Shaping a minibinder for a Bacteroidota PBP domain-containing protein

A phenylalanine on a helix of the target, a PBP domain-containing protein from Bacteroidota, offered its aromatic ring to a 66-residue helical minibinder. Beside it lay a hydrophobic patch with a polar rim. All structures and binding outcomes described here were predicted by computer, and none was measured.

Target sequence: MENSNKTLKHTMARFLVLLLILLTAPQARAQDTLTAIAHQNGAPAALSFNELQSVLLGEKQRWSNGTKVVIALIKTNNTLGATICKVVFEMKPDELNKHWLALVFQGKASAPYFFNSVAELEDFISQNPGSIGITNKAVSTPNVRTVTIDRKDTI

Starting binder sequence: DEEEREKKKNELEQFMLEVMQKVAETGNKELEKKARKKFAEVMKQLSKDDAGYDDEFEDFMKEFLN

Folding the sequences together gives this model.
């Protein structure tokens, strides 16, 4: 008789522990869903993550077809821009800006184009051959395509 | 405090990059050299204190925007 009560208490405790584990399951973040987008003329359809980083850090001046690389980024003082710094560049906003200032002040690269919103960035990319950038929204504009990164549609 | 200084520093850096992008877009290499020299001076002054950069930026930006 006493063993039946202990078994029931163990069953209820295990159910409560399982319920607590379910409540602590990791939640997917909308901001972790980043994609690389580019004008259809210029960037290839696919890049590795390291190649994407190299391009967006100004280490590549031209695509293989000769089109100039044009870099479009969300401003680093924007919440999305800070997320992009962390996820794509693996840098703090200040570190990315210092990287670019060093290149620009040395005359080694032109500064990127900066935008307040992904809508403005996508519109710029749609109008500029050779352009590439990062967004957190689905592409909805002509002449813009998703660039797959490490064989994935998202970063 | 320190968080506010870091935010203002990042905003200044972002602003300088945006000006340099617009200057490069003009194709005027003399203007680009002038802007690089001016911003290098502002960065040097900023590393000493935060107080002086606003006045120099405002004057510089008026020259570019007019």
């Amino acid at each position: 008789m006493e063993n039946s009560n202990k078994t029931l208490k163990h069953t209820m405790a295990r159910f409560l522990v399982l319920l607590l584990i379910l409540l602590t399951a990791p939640q997917a973040r909308a901001q972790d869903t980043l994609t690389a987008i580019a004008h259809q003329n210029g960037a290839p359809a696919a890049l590795s993550f390291n190649e994407l980083q190299s391009v967006l850090l100004g280490e590549k001046q031209r695509w293989s077809n000769g089109t100039k690389v044009v870099i479009a980024l969300i401003k680093t003082n924007n919440t999305l821009g800070a997320t992009i710094c962390k996820v794509v560049f693996e840098m703090k906003p200040d570190e990315l800006n210092k990287h670019w200032l060093a290149l620009v002040f040395q005359g080694k690269a032109s500064a990127p184009y900066f935008f307040n919103s992904v809508a403005e960035l996508e519109d710029f990319i749609s109008q500029n051959p050779g352009s590439i950038g990062i967004t957190n929204k689905a592409v909805s504009t002509p002449n813009v395509r998703t660039v797959t990164i490490d064989r994935k549609d998202t970063i | 405090d320190e968080e506010e200084r870091e935010k203002k520093k990042n905003e200044l850096e972002q602003f300088m990059l945006e000006v340099m992008q617009k200057v490069a877009e003009t194709g005027n290499k003399e203007l680009e050299k002038k802007a690089r020299k001016k911003f290098a001076e502002v960065m040097k002054q900023l590393s000493k204190d935060d107080a002086g950069y606003d006045d120099e930026f405002e004057d510089f930006m008026k020259e570019f925007l007019n």

That phenylalanine was F105, and the patch included W100, L101, V104 and F114. The binder's first helix lay across the patch, while its second met F105. Throughout, residues numbered 75 or higher belong to the target, and those up to 66 to the binder. Each variant was made from and compared with the best design so far, called the parent sequence.

The first variant combined N to D at position 10, E to D at position 18 and M to R at position 43. N10 had hydrogen-bonded to T76 and N97, E18 had formed a salt bridge with K75 and leaned on F114, and M43 had grazed F105. Predicted affinity went down sharply, and no reliable complex emerged. Losing an amide donor, shortening the reach to K75 or placing charge near F105 could each have contributed.

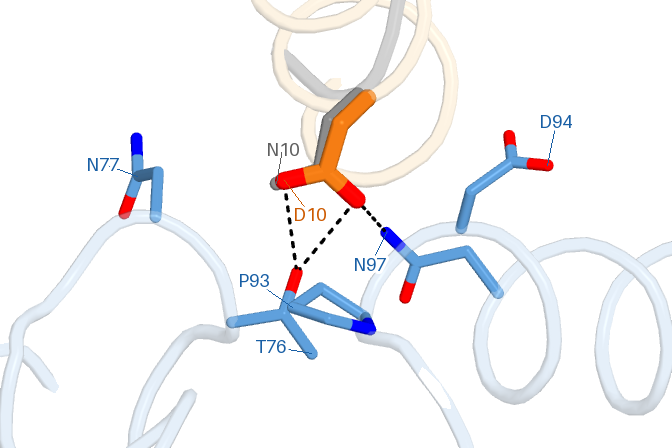
N to D at position 10 near T76, N77 and N97, with the old side chain gray, the new one orange and target residues blue. The close-ups each come from a single predicted structure, whose polar contacts are dashed; the text goes by what most predictions agree on, which may be fewer bonds.

Next came Q to I at position 21, where the glutamine had rested against A111 and hydrogen-bonded to Y113. As a result, much of the predicted affinity was lost, and the binder could not be placed with confidence. This edge of the site probably suited a long, flexible, polar side chain better than a branched hydrocarbon.

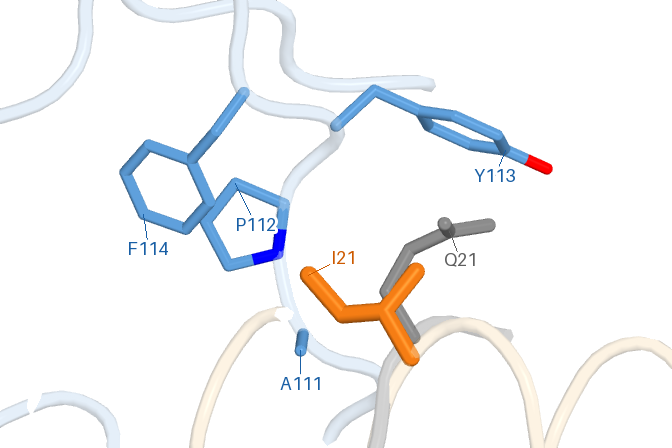
Q to I at position 21, overlaid on the parent's pose, near A111, P112, Y113 and F114.

N to D at position 28 altered a loop residue that had no lasting contact with the target. On this prediction, binding was about the same. The aspartate also stayed clear, presumably too far away for its charge to matter.

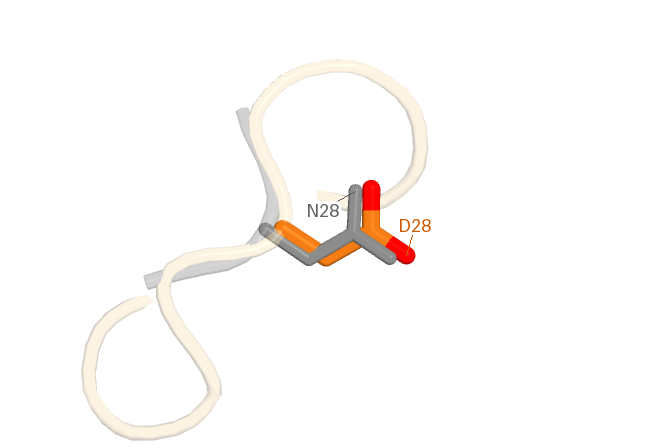
N to D at position 28, with no target residue close enough to show.

R to I at position 36 replaced a second-helix residue that had lain against F105. The variant looked like a better binder in the prediction and became the parent sequence. Isoleucine kept the F105 contact, A40 joined it, and K9 gained a salt bridge to D94. A compact hydrophobic group probably fitted the ring better than a long, charged one.

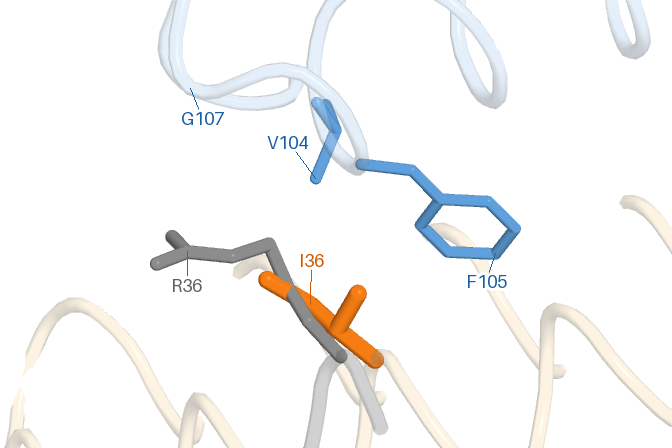
R to I at position 36, near V104, F105 and G107.

Another variant joined E to W at position 13, Q to I at position 21 and F to E at position 39. E13 had touched N97 and L101, Q21 had touched Y113, and F39 had met F105. The variant was predicted to bind far less tightly, with no dependable arrangement on the target. The isoleucine had already been damaging alone, so any further cost of the bulky tryptophan or of an acid beside F105 remained unknown.

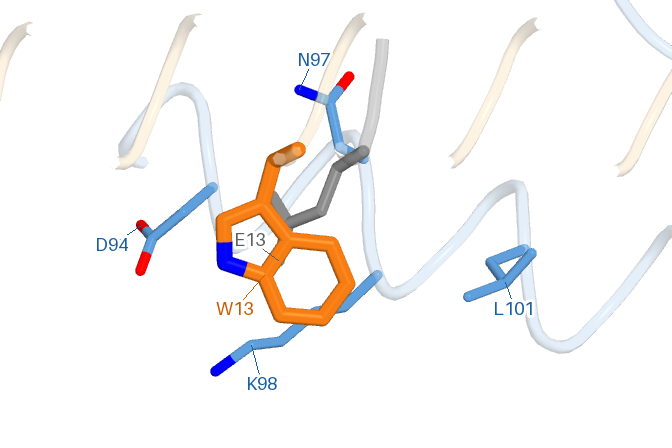
E to W at position 13, near D94, N97, K98 and L101.

Consider E to R at position 13, M to Q at position 16 and Q to R at position 21. E13 had sat near the similarly charged D94, M16 against L101, and Q21 against Y113. Together the swaps worsened modelled binding. R13 formed a salt bridge with D94 but approached the positive K98, Q16 stayed on L101, and R21 hydrogen-bonded to the A111 backbone. Meanwhile K9 lost its salt bridge and E25 its hydrogen bond to Y113. Those losses, or a polar amide against a leucine, may have outweighed the new bonds.

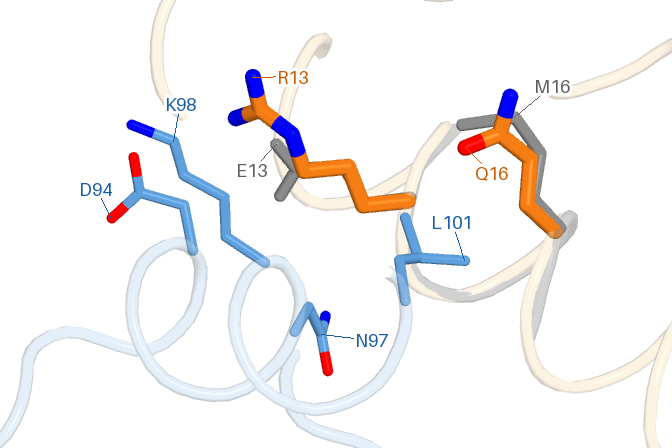
E to R at position 13 and M to Q at position 16, near D94, N97, K98 and L101.

E to F at position 11, Q to Y at position 14 and E to L at position 18 came together. E11 had brushed N77, Q14 had hydrogen-bonded to T76 while lying against K75 and F114, and E18 had paired with K75. Predicted affinity fell steeply, leaving no trustworthy binding geometry. Larger or greasier groups probably served this polar rim poorly, though no single swap could be blamed.

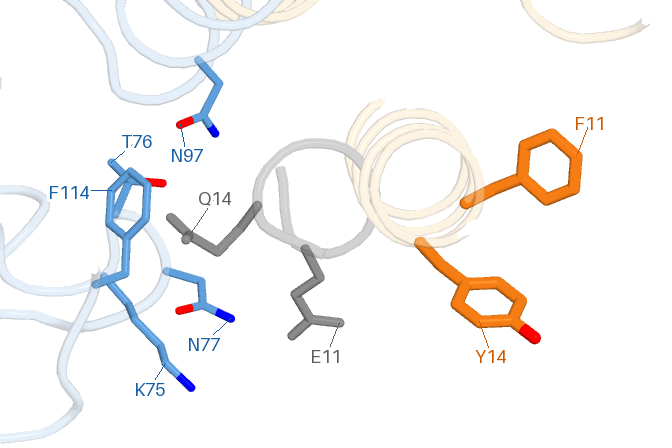
Q to Y at position 14 and E to F at position 11, overlaid on the parent's pose, near K75, T76, N77 and F114.

F to V at position 60 shrank a third-helix residue that had touched A102, F105 and Q106. Computed affinity was neither gained nor lost. Valine reached only A102, suggesting that the ring's other contacts added little.

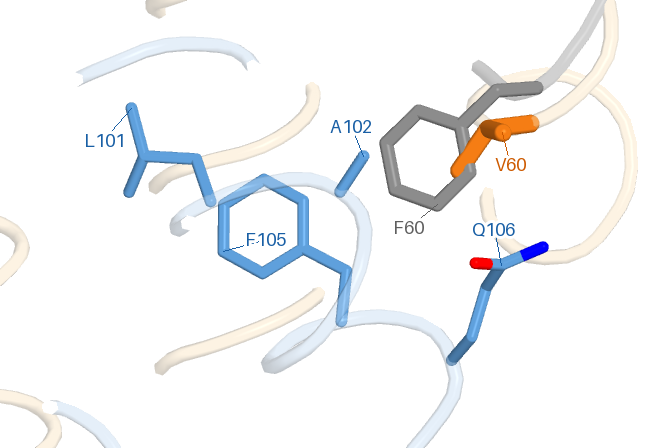
F to V at position 60, near L101, A102, F105 and Q106.

F to L at position 64 changed another third-helix neighbour of F105. The prediction made binding no different. Leucine kept the contact, so an aromatic ring seemed unnecessary there.

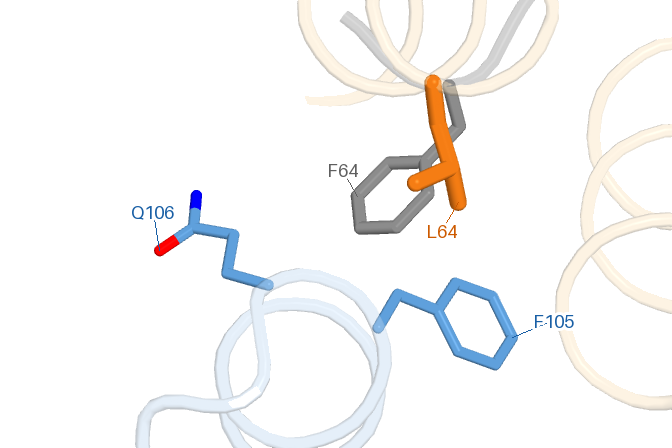
F to L at position 64, near F105 and Q106.

The next variant carried L to G at position 17, E to D at position 25 and I to L at position 36. L17 had nestled among N97, W100, L101 and F114, E25 had hydrogen-bonded to Y113, and I36 had touched F105. It looked like a far worse binder in the prediction, which settled on no convincing complex. Glycine was the likeliest cause, since it removes a central side chain and destabilizes helices, but its effect was not isolated.

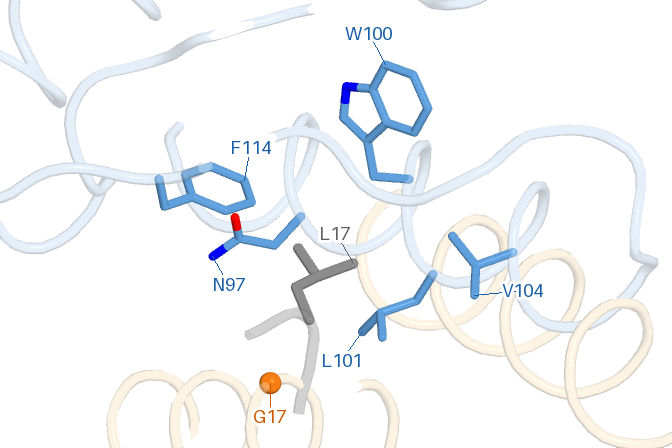
L to G at position 17, overlaid on the parent's pose, near N97, W100, L101, V104 and F114.

E to N at position 13 shortened and neutralized the residue that had lain on N97 and L101, close to D94. Taken alone, this swap was expected to loosen binding. Asparagine retained only L101, and the contacts of K9 with D94, A40 with F105 and M43 with L101 disappeared. The lost reach apparently cost more than any relief from charge repulsion returned.

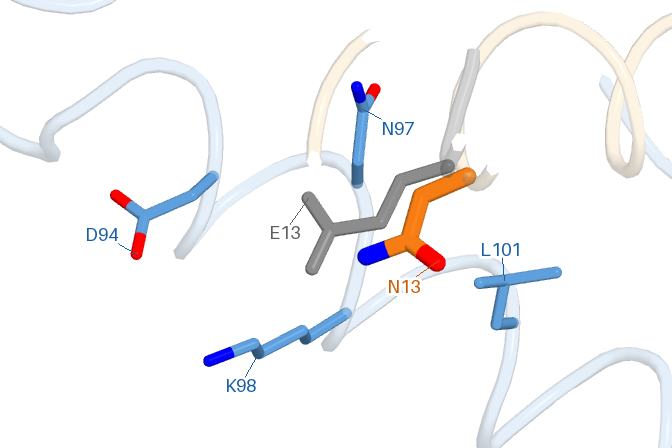
E to N at position 13, near D94, N97, K98 and L101.

Consider now E to Q at position 18, M to L at position 20 and Q to R at position 21. E18 had met K75 and F114, M20 had met V104, and Q21 had met Y113. The combination improved predicted binding and became the parent sequence. Q18 held K75 by a hydrogen bond in place of the salt bridge, L20 stayed on V104, and R21 stretched along A111, P112 and Y113, bonding to the A111 backbone. E13 also gained a hydrogen bond to N97, while Q14 lost one to the T76 backbone. Arginine's reach may have helped, but it had also appeared in a weaker variant, so the credit belonged to the set.

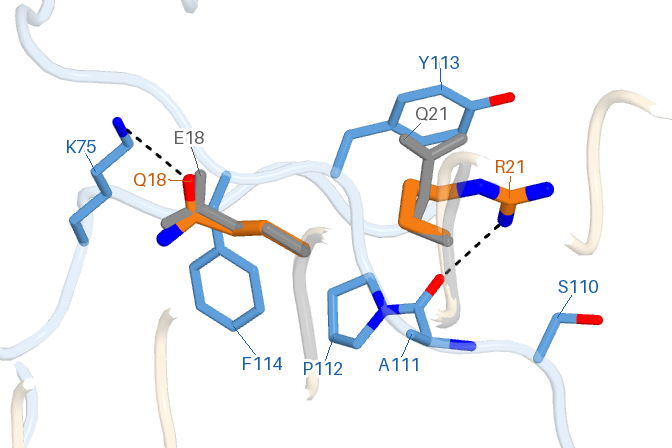
Q to R at position 21 and E to Q at position 18, near K75, A111, P112, Y113 and F114.

Q to M at position 14, L to V at position 20 and F to I at position 60 followed. Q14 had hydrogen-bonded to T76 and N97, L20 had touched V104, and F60 had reached A102 and Q106. Predicted affinity went down. Methionine lay against K75, T76 and F114 without those hydrogen bonds, valine still met V104, and isoleucine made no stable contact. Losing the amide at position 14 was a plausible cause, though the other swaps may have shared in it.

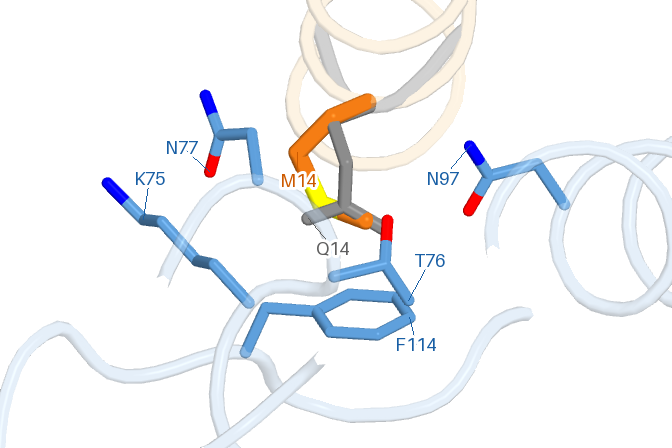
Q to M at position 14, near K75, T76, N97 and F114.

Another variant combined Q to M at position 18, L to E at position 20 and F to Q at position 60. Q18 had hydrogen-bonded to K75, L20 had covered V104, and F60 had touched A102 and Q106. A large part of the predicted affinity was lost. M18 stayed against K75 and F114 without the bond, and Q60 fell out of contact. E20 touched V104 and S110 and bonded to the A111 backbone, but that probably did not repay the cost of stripping water from a charge beside valine.

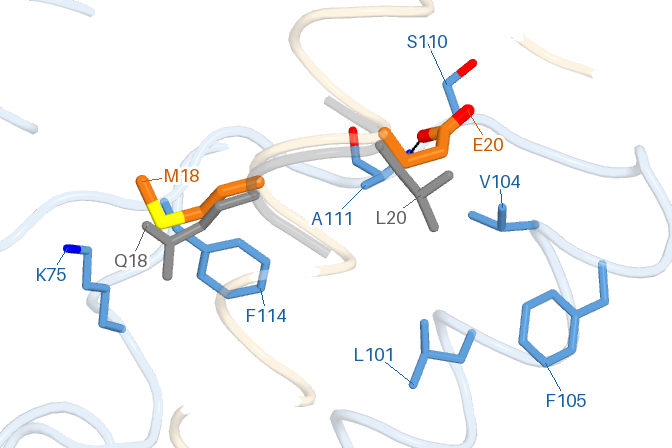
L to E at position 20 and Q to M at position 18, near K75, V104, S110, A111 and F114.

E to Q at position 13 neutralized a residue that had touched D94, N97 and L101. On this prediction, binding was essentially unchanged. Glutamine hydrogen-bonded to D94 and N97 and kept L101, although F57 and F60 lost their target contacts. Set beside the earlier asparagine, this suggested that length mattered more than charge here.

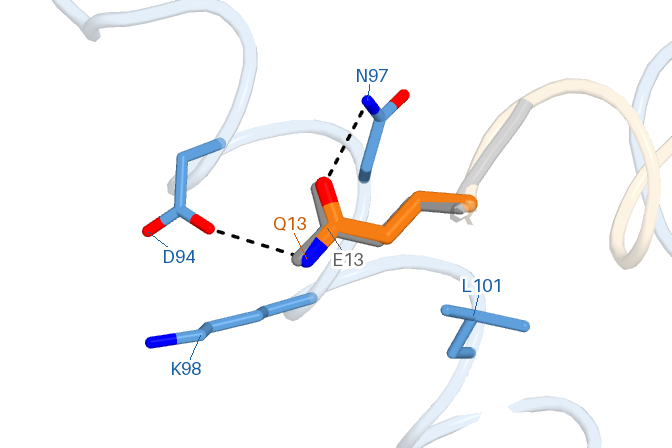
E to Q at position 13, near D94, N97, K98 and L101.

F to V at position 60 was then tried in the newer parent sequence, where the ring had touched A102 and Q106. The modelled variant looked like neither a better nor a worse binder. Valine made no persistent contact, again implying that this position contributed little.

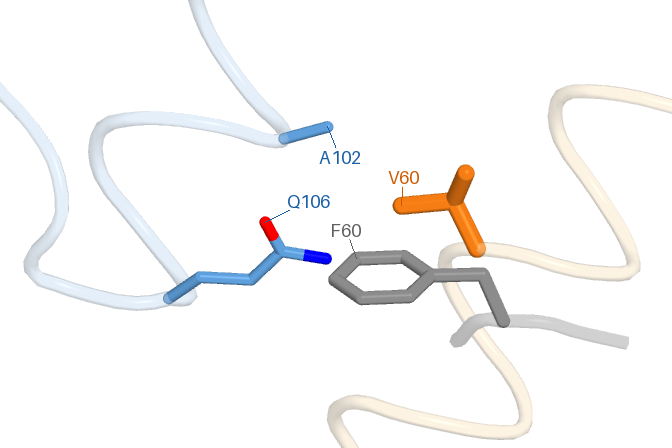
F to V at position 60, near A102 and Q106.

E to Q at position 13 and F to V at position 60 were combined with E to H at position 32. E13 and F60 had the contacts just described, while E32 had no regular partner on the target. The variant was expected to bind about as tightly as the parent sequence. Q13 again bonded to D94 and N97, V60 stayed clear, and H32 only skimmed V104, probably too lightly to matter.

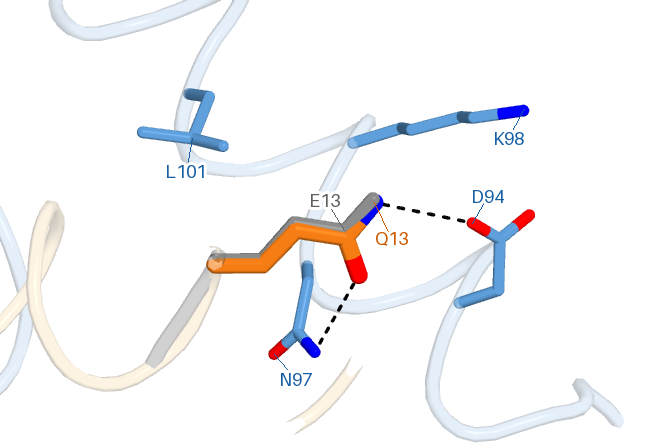
E to Q at position 13 in the combined variant, near D94, N97, K98 and L101.

Consider D to A at position 49, a second-helix residue outside the interface. The swap left predicted binding much as it was. Alanine did not engage the target either, which likely explained the result.

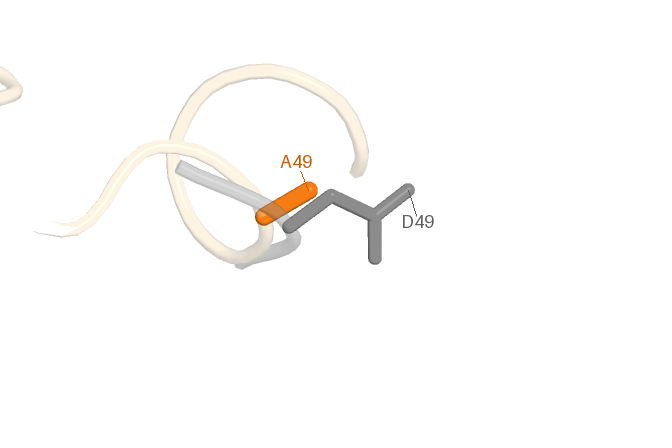
D to A at position 49, with no target residue near enough to draw.

D to S at position 1 changed the binder's amino terminus, which had no consistent hold on the target. Predicted affinity stayed about the same, presumably because serine was equally uninvolved.

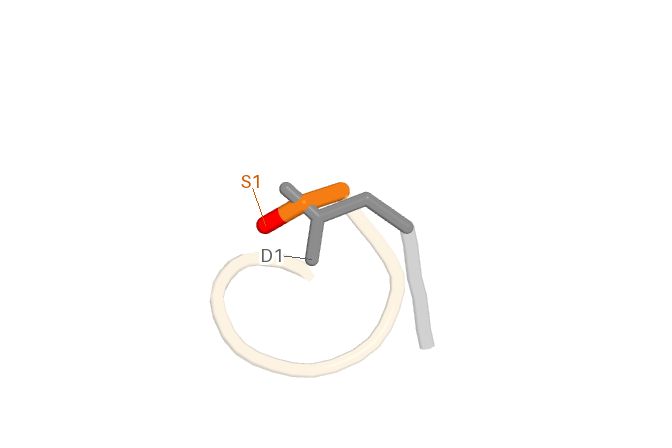
D to S at position 1, with no target residue within drawing range.

The best design overall carried R to I at position 36, E to Q at position 18, M to L at position 20 and Q to R at position 21. It was predicted to bind far better than the starting sequence, with a confidently modelled interface.

Final binder sequence: DEEEREKKKNELEQFMLQVLRKVAETGNKELEKKAIKKFAEVMKQLSKDDAGYDDEFEDFMKEFLN

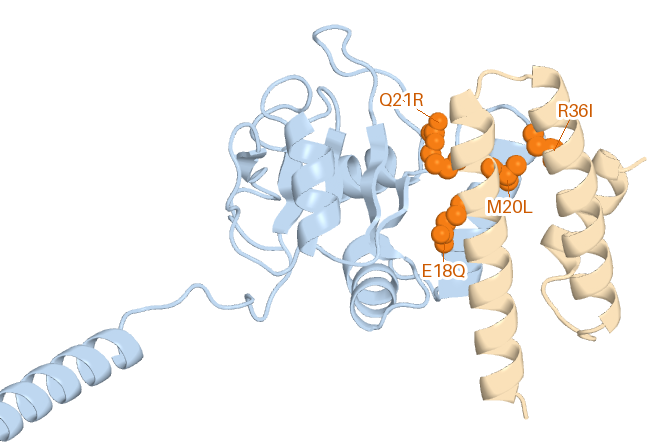
The whole final complex, with the target pale blue, the binder pale orange and side chains changed from the start as orange spheres.

For this target, the predictions favored a hydrophobic center, with binder L17 among W100, L101 and F114, M16 on L101 and L20 on V104. They favored nonpolar company for F105, most clearly isoleucine at position 36, alongside F39, A40 and M43. At the rim they favored polar side chains with enough reach: N10 and Q14 for T76 and N97, glutamate or glutamine at position 13, a partner for K75 at position 18, and R21 with E25 along A111 to Y113. Positions 1, 28, 32, 49, 60 and 64 tolerated change. The clearest things to avoid were a shortened side chain at position 13 and isoleucine at position 21. Combined swaps also argued, less directly, against glycine at position 17, charges beside V104 or F105, and trading the rim's hydrogen bonds for hydrophobic bulk.